# Reshaping a nanobody against a bacterial substrate-binding protein

The starting design was a 121-residue nanobody (VHH) modelled against the amino acid ABC transporter substrate-binding protein of Pseudoalteromonas. Nothing was measured in a laboratory: both the structures and the effects of substitutions were computed.

Target sequence: MRFFVVFALAIITWASSATEVRFCYEDKHAPPFIHEAGQTMPDSNPGITIEIVKQLDGLLEYVDITYTRKPWSRCLHELQNGKVDAVVASYRKSREAFMAYPKKADGGIDNQYAINRIGSCLLKSKTNKAEITLDTPVELAIPRGYAIREGLPKQFAVFETDSLENAIALVEQDLLDATVGLCQIGNMPVTLSPPFDKLEALYPPIEISFGFMAFSKQFYQNYPEKTWQVWRASQQVDLDQMYKNYLDAQLFHPDKQ

Starting nanobody: QWQLVESGGGLVQAGGSLRLSCTASGFSISKTNSGWYRQTAGNEREWVAWIDIFGDTTYADSVKGRFTISRDNAKNTVYLQMNSLKPEDTAVYYCAAVFPLGPHVGSTEYWGQGTPVTVSS

Computed backbone of the complex, before any changes:
């Protein structure tokens, strides 16, 4: 009787220490980050973002990450209401209203805990022979709602378009000089995916953004130590090697076939 | 060209009410997450209230129960009903909107020009 009680106490103690993290991610194909559309995780090759989150989960003894797929707007809604606990998202000031991000002592965002570093480049027509540099006049096509960074050269002129397709078409037809799109992850150039595949990127990127495992305010308030364990675990993952292996290994093939 | 234009600010006595409006032009507010921030001189903008594309709302603790955010998609307008106003609510109130384009896509934050609110004791 005493030996069964000791065994049951050890089991109970071990089981009660794990905290669930309900992770939500988008239901759309967004290579190389998220693969395949749908409400479930694919059996294989779910995208590099999911592979990284799985690595974090495997490093954490006292955290159990569970996965759901929903429209991005629904993930944000449920995070805001505390129905899910975490997403992967780039830092933006407006997201601080309902997301916790890792901060330095001075209140600034601590990019050492980022799990994504995303570079955006000027994208031009492959056939355009005009010189395009930061020192030349550039007519820039930007779809409505897309980010434009402060500090563009004064000789750049921004032309807002009704859609992404319209921006790409104007650039492809040499009617405007460039648009902006994803060209780099970490330090690695990436192959342009449709609809950008008819353009070419001009390096280096004009903008770098950082993505994090971001938590609901409610989860962070209830479990600040476990939240920090997740953020610190990102430093135990060789993110550069994971991105390199993923991009080199044909696991990421949006244009394959 | 896009715009966010705030209105409805002014002078009010403590305990009073104001309704702020934020009207979007050049894009549909219904496709954005939007809300209100406020700023006092020499300080950073402070989040006040937020409404998502599904109509769900969140509030800063300092205004919870006194302020209500709402959206009228037909008028392309976001409202902030401010009741039981306190002198501490004195600030310039800014409307903001963001398209929820995705976790990996940079999207701009649209900001209005601000509307001043003064709450006298």
């Amino acid at each position: 009787m005493r030996f069964f009680v000791v065994f049951a106490l050890a089991i109970i103690t071990w089981a009660s220490s794990a905290t669930e993290v309900r992770f939500c991610y988008e239901d759309k194909h967004a290579p190389p980050f998220i693969h395949e559309a749908g409400q479930t995780m694919p059996d294989s090759n779910p995208g590099i973002t999911i592979e990284i989150v799985k690595q974090l989960d495997g490093l954490l003894e006292y955290v159990d990450i569970t996965y759901t797929r929903k429209p991005w707007s629904r993930c944000l809604h449920e995070l805001q209401n505390g129905k899910v606990d975490a997403v992967v998202a780039s830092y933006r000031k407006s997201r601080e209203a309902f997301m916790a991000y890792p901060k330095k002592a001075d209140g600034g965002i601590d990019n050492q805990y980022a799990i994504n570093r995303i570079g955006s480049c000027l994208l031009k027509s492959k056939t355009n022979k005009a010189e395009i540099t930061l020192d030349t006049p550039v007519e820039l096509a930007i779809p409505r709602g897309y980010a434009i960074r402060e500090g563009l050269p004064k000789q750049f002129a921004v032309f807002e378009t009704d859609s992404l397709e319209n921006a790409i078409a104007l650039v492809e037809q040499d009617l405007l000089d460039a648009t902006v799109g994803l060209c780099q992850i970490g330090n690695m150039p990436v192959t342009l995916s449709p609809p950008f595949d008819k353009l070419e990127a001009l390096y280096p990127p004009i903008e770098i953004s950082f993505g994090f495992m971001a938590f609901s305010k409610q989860f962070y308030q209830n479990y600040p130590e476990k939240t920090w364990q997740v953020w610190r675990a990102s430093q135990q993952v060789d993110l550069d090697q994971m991105y390199k292996n993923y991009l080199d290994a044909q696991l990421f093939h949006p244009d394959k076939q | 060209q896009w715009q966010l234009v705030e209105s409805g600010g002014g002078l009010v006595q403590a305990g009073g009410s104001l309704r702020l409006s934020c009207t979007a032009s050049g894009f549909s507010i219904s496709k954005t997450n939007s809300g209100w921030y406020r700023q006092t001189a020499g300080n950073e903008r402070e989040w006040v209230a937020w409404i998502d594309i599904f109509g769900d709302t969140t509030y800063a603790d300092s205004v919870k129960g006194r302020f209500t955010i709402s959206r009228d998609n037909a008028k392309n307008t976001v409202y902030l009903q401010m009741n039981s106003l306190k002198p501490e609510d004195t600030a310039v109130y800014y409307c903001a909107a963001v398209f929820p384009l995705g976790p990996h896509v940079g999207s701009t934050e649209y900001w209005g020009q601000g509307t001043p609110v003064t709450v006298s004791s």

Residues are numbered sequentially along each chain, not by an antibody scheme. The binder's CDR2 lay against a target helix, touching Ser73, Arg74, His77 and Gln80. In CDR3, Pro103 and His104 reached target Trp72, Phe33 and Ile118, while the backbone further along hydrogen-bonded to the target loop at Gly145 and Ala147. Each variant was made from the best design so far, called the parent.

## 1. F99L/T108E

Binder Phe99 rested against target Gly145, and Thr108 shared a backbone hydrogen bond with that glycine. Predicted binding was reduced, and the starting design remained the parent. The variant could not be placed reliably, so the loss could not be traced to either substitution.

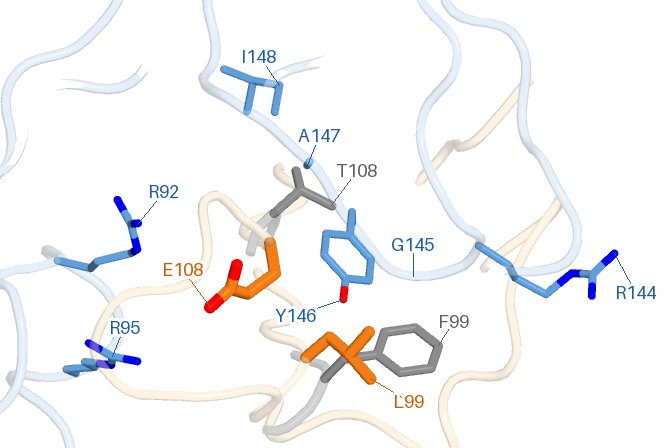
T108E and F99L near target Arg144, Gly145 and Tyr146, with old side chains gray, new ones orange and target residues blue. Here and below, any dashes link polar atoms that lie close in one sampled model; the discussion ignores those that don't recur across predictions.

## 2. D52H/F54Y

In CDR2, Asp52 hydrogen-bonded to target His77, and Phe54 lay against target Ser73, Arg74 and His77. The pair was computed to be unfavorable and was dropped. No dependable pose emerged, though both larger side chains may have fitted poorly against the helix.

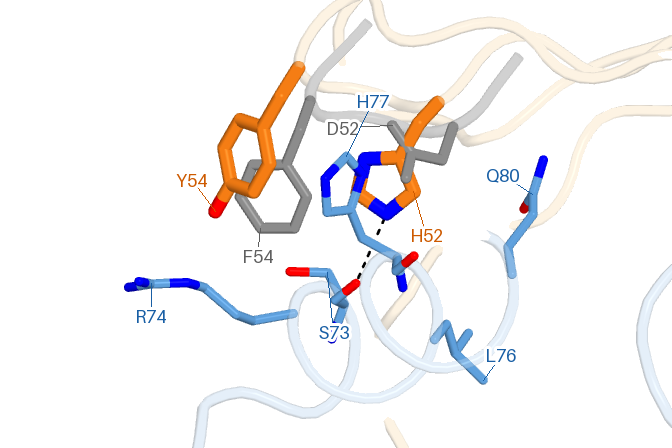
D52H and F54Y beside target Ser73, Arg74 and His77.

## 3. S107D/T108R

Binder Ser107 and Thr108 made backbone hydrogen bonds to target Arg92 and Gly145, respectively. Predicted binding was improved, and this variant became the parent.

Asp107 formed a salt bridge with target Arg95. Arg108 kept the backbone bond, lay along target Gly145, Tyr146 and Ile148, and formed a salt bridge with target Glu160, which also gained a hydrogen bond from binder Tyr110. Matching each target charge with its opposite probably helped, although the two contributions were not separated.

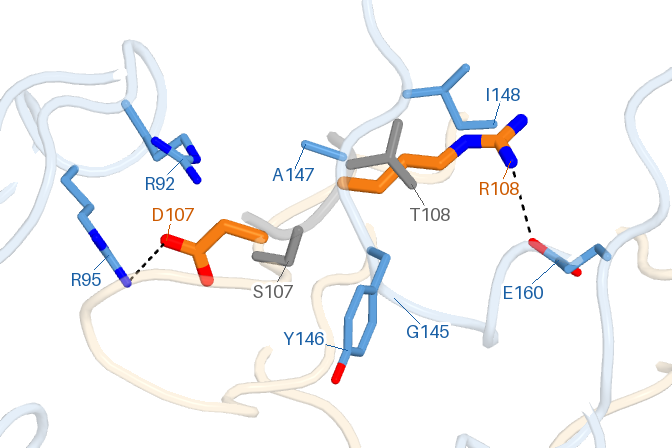
T108R and S107D with target Arg95, Gly145, Tyr146 and Glu160.

## 4. K31Y/V105Q/R108S

Binder Lys31 had no steady contact, Val105 touched target Tyr146, and Arg108 paired with target Glu160. Predicted binding was sharply reduced, so the parent stayed. The new pose was uncertain, but serine is short and neutral and could not have replaced arginine's salt bridge.

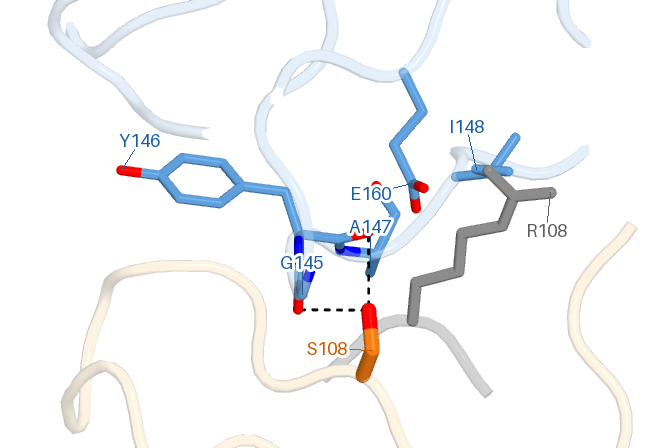
R108S near target Tyr146, Ile148 and Glu160.

## 5. F54Q/R108L

The parent's Phe54 touched target Ser73 and Arg74, while Arg108 stretched along the target loop to Glu160. These substitutions were computed to be strongly unfavorable and were discarded. Without a trustworthy structure, the loss of the ring, the charge or both remained plausible causes.

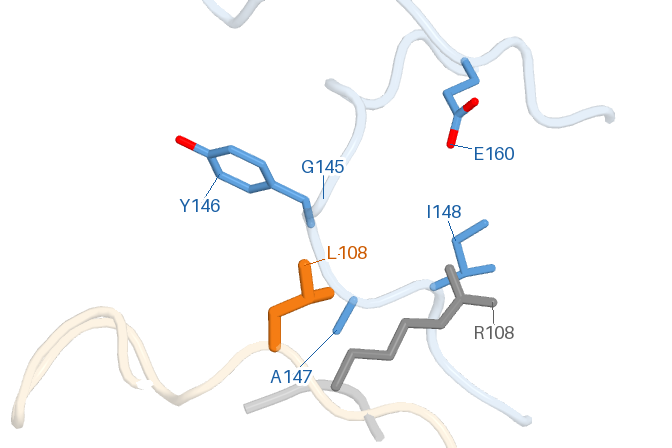
R108L beside target Gly145, Tyr146 and Glu160.

## 6. F27W/R108F/E109Y

Binder Phe27 contacted target Arg144, Arg108 bridged to target Glu160, and Glu109 hydrogen-bonded to target Ser94. Predicted binding was greatly reduced, and the parent was kept. No reliable placement was found; bulky rings may have been poor replacements for two charged residues with polar partners.

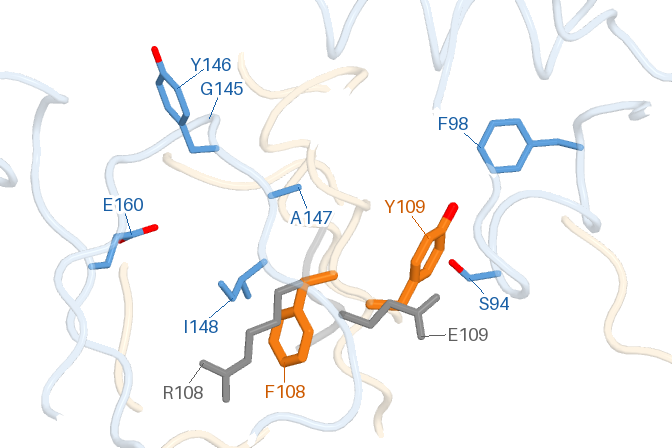
R108F and E109Y with target Ser94, Tyr146 and Glu160.

## 7. V105I/D107G/R108T

Binder Val105 touched target Tyr146, while Asp107 and Arg108 held the salt bridges to target Arg95 and Glu160. The combination was computed to be highly unfavorable and was set aside. Its pose was unresolved. Removing both charges probably contributed, and glycine may also have loosened CDR3.

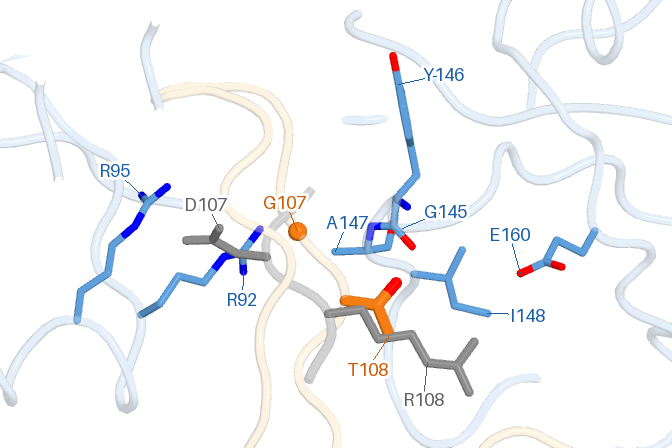
R108T and D107G near target Arg92, Arg95 and Glu160.

## 8. R108E/E109D

In the parent, Arg108 paired with target Glu160, and Glu109 both touched and hydrogen-bonded to target Ser94. Predicted binding was reduced, leaving the parent in place.

Glu108 kept the backbone bond to target Gly145 but brought a negative charge close to Glu160, which lost its bond to binder Tyr110. The shorter Asp109 kept a hydrogen bond to target Ser94 but lost the packing. Charge repulsion was a likely contributor, even with the backbone pairing intact.

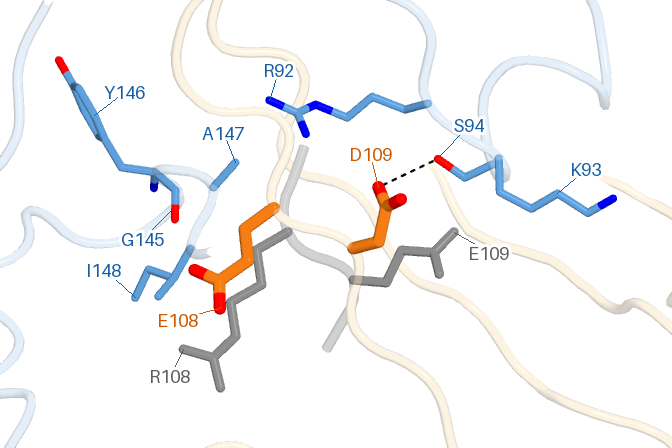
R108E and E109D beside target Ser94, Gly145 and Tyr146.

## 9. I53L/D56E/D107P

Binder Ile53 touched target Ser73, and Asp56 hydrogen-bonded to target His77. Asp107 engaged target Arg95 through its side chain and Gly145 through its backbone. A large reduction in predicted binding ruled this variant out. Its contacts could not be assigned, but proline lacks both a charge and a backbone NH, so it could have disturbed both roles of position 107.

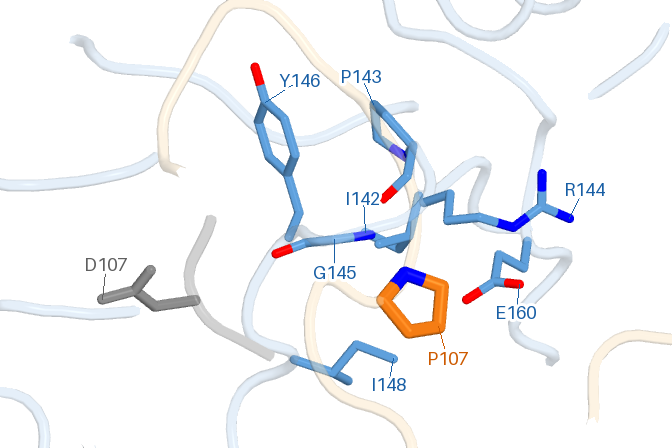
D107P, with the variant laid onto the parent's pose, near target Arg144, Gly145 and Tyr146.

## 10. F54I

The ring of binder Phe54 sat against target Ser73 and Arg74. This single substitution was computed to be strongly unfavorable and was not kept. Although no convincing pose resulted, the effect belonged to one position. A flat ring probably covered the helix surface in a way that branched isoleucine could not, so hydrophobicity alone seemed insufficient.

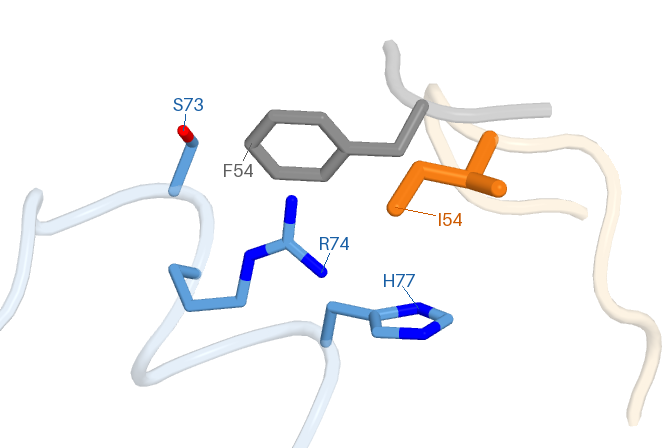
F54I with target Ser73, Arg74 and His77.

## 11. D52N/G106D

Binder Asp52 hydrogen-bonded to target His77, and Gly106 paired with the backbone of target Ala147. Predicted binding was reduced, and the parent stood.

Asn52 bonded to target His77 and Gln80. Asp106 formed salt bridges with target Arg92 and Arg149 but also approached the like-charged Glu207. The pose shifted, and binder Phe27 and Phe99 lost their packing on the target loop. These costs may have outweighed the new salt bridges.

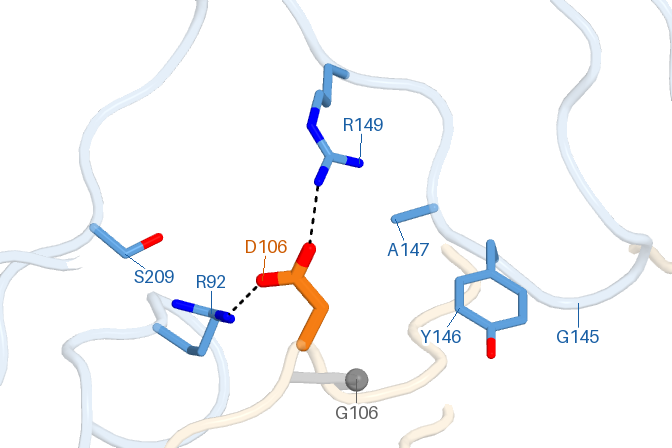
G106D near target Arg92, Ala147 and Arg149.

## 12. T58I/H104F/V105L

Binder Thr58 only grazed target Gln80 and Asn81. His104 touched target Phe33 and Ile118 and hydrogen-bonded to Ser90, while Val105 met target Tyr146. Predicted binding was greatly improved, and all three substitutions were carried forward.

Phe104 settled among target Phe33, Val88, Ala89, Asn116 and Ile118. Leu105 also touched Ile118, and Ile58 packed against target Gln80 and Phe98. The mostly nonpolar pocket plausibly suited phenylalanine better than histidine, but no variant isolated that substitution. Framework Tyr37 also gained hydrogen bonds to the target backbone at Lys93 and Ser94.

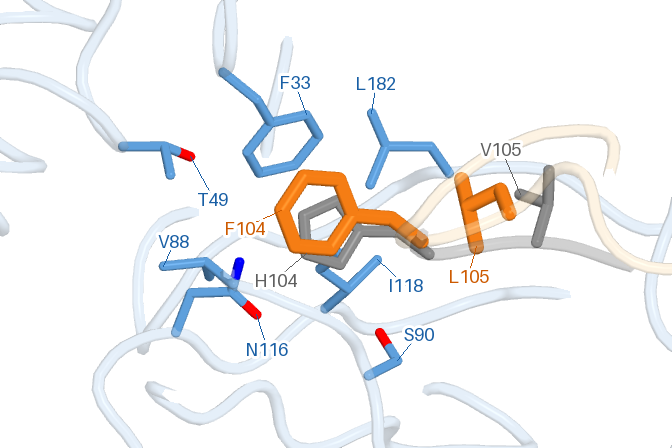
H104F and V105L among target Phe33, Val88, Asn116 and Ile118.

## 13. G102L/D107S/E109L

The backbone of binder Gly102 bonded to target Trp72 and Arg95, Asp107 paired with that same arginine, and Glu109 bonded to target Ser94. The variant was computed to be very unfavorable and was dropped. Its placement was uncertain; leucine may have crowded the backbone contacts at 102 while the other substitutions removed polar interactions.

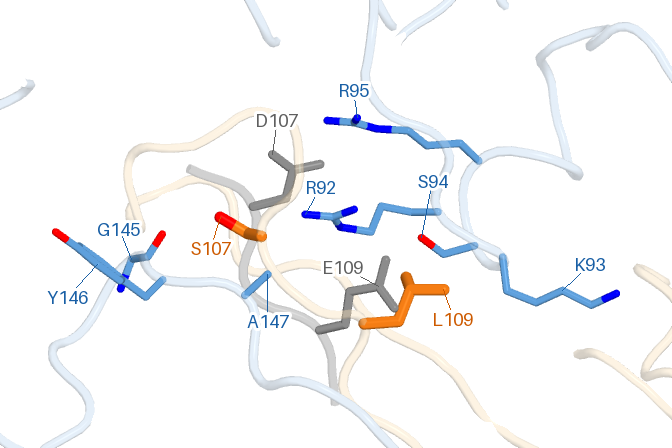
D107S and E109L, with the variant laid onto the parent's pose, near target Arg92, Ser94 and Arg95.

## 14. D56S

Binder Asp56 now touched target His77 and hydrogen-bonded to Gln80 and Asn81. The substitution was computed to be favorable and entered the parent.

Ser56 kept both hydrogen bonds and gave up the His77 contact. Elsewhere, binder Asp52 gained a bond to target Gln80 and Leu105 one to target Ala147, while a few other contacts disappeared. A smaller, neutral residue may have let its neighbors settle, but the contacts offered no clear explanation.

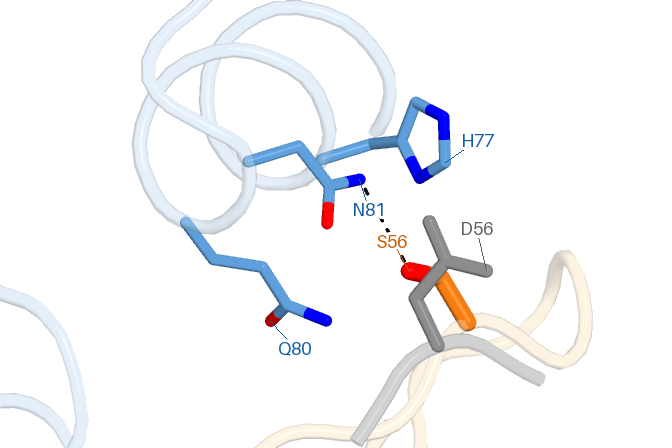
D56S beside target His77, Gln80 and Asn81.

## 15. N33L/P103D/R108F

Binder Asn33 lightly brushed target Leu76, Pro103 lay against target Trp72 and Ala89, and Arg108 paired with target Glu160. Predicted binding was sharply reduced, and the parent was retained.

Leu33 packed against target Leu76 and Phe98, and Asp103 gained a salt bridge with target Arg95. Phe108, however, lost the contacts with target Ala147, Ile148 and Glu160. That loss, perhaps with the cost of replacing a rigid proline with a partly buried charge, probably exceeded the gains.

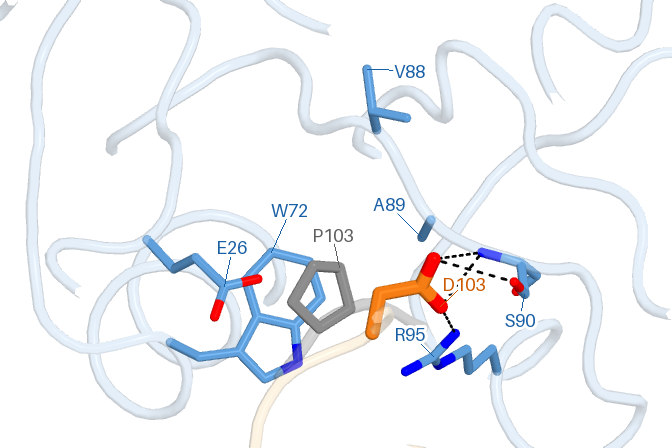
P103D among target Trp72, Ala89, Ser90 and Arg95.

## The best design and what the target favored

Variant 14 was the best overall, carrying D56S/T58I/H104F/V105L/S107D/T108R. Its predicted binding was greatly improved over the start, and its interface was modelled with confidence.

Final nanobody: QWQLVESGGGLVQAGGSLRLSCTASGFSISKTNSGWYRQTAGNEREWVAWIDIFGSTIYADSVKGRFTISRDNAKNTVYLQMNSLKPEDTAVYYCAAVFPLGPFLGDREYWGQGTPVTVSS

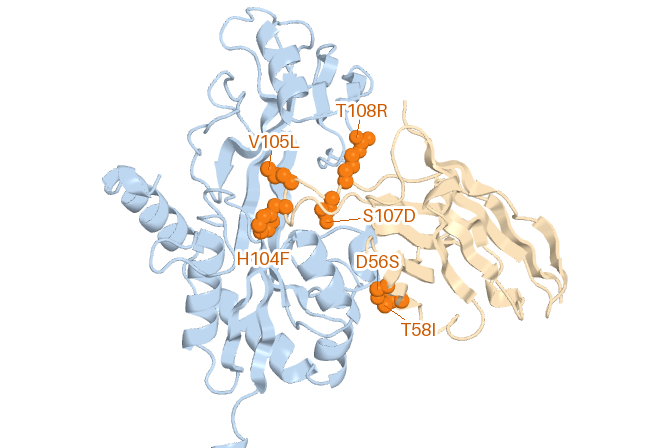
The final complex, with the target pale blue, the binder pale orange and side chains that differ from the start as orange spheres.

In CDR3, the predictions favored nonpolar side chains at 104 and 105, with a ring in the pocket formed by target Phe33, Val88 and Ile118. They also favored aspartate at 107 facing target Arg95, and arginine at 108 running along the target loop to Glu160. Binder Gly102, Pro103 and Glu109 supported these with hydrogen bonds. In CDR2, the preferred residues against the target helix were phenylalanine at 54, a small polar serine at 56 and isoleucine at 58. Only positions 54 and 56 were tested alone, so the other preferences were inferred from combinations.

The predictions argued against removing the ring at 54, giving up either charge at 107 and 108, placing acids near target Glu160 or Glu207, and enlarging the glycines at 102 and 106. New salt bridges did not rescue variants that also disturbed the binder's packing along the target's Arg144 to Ile148 loop.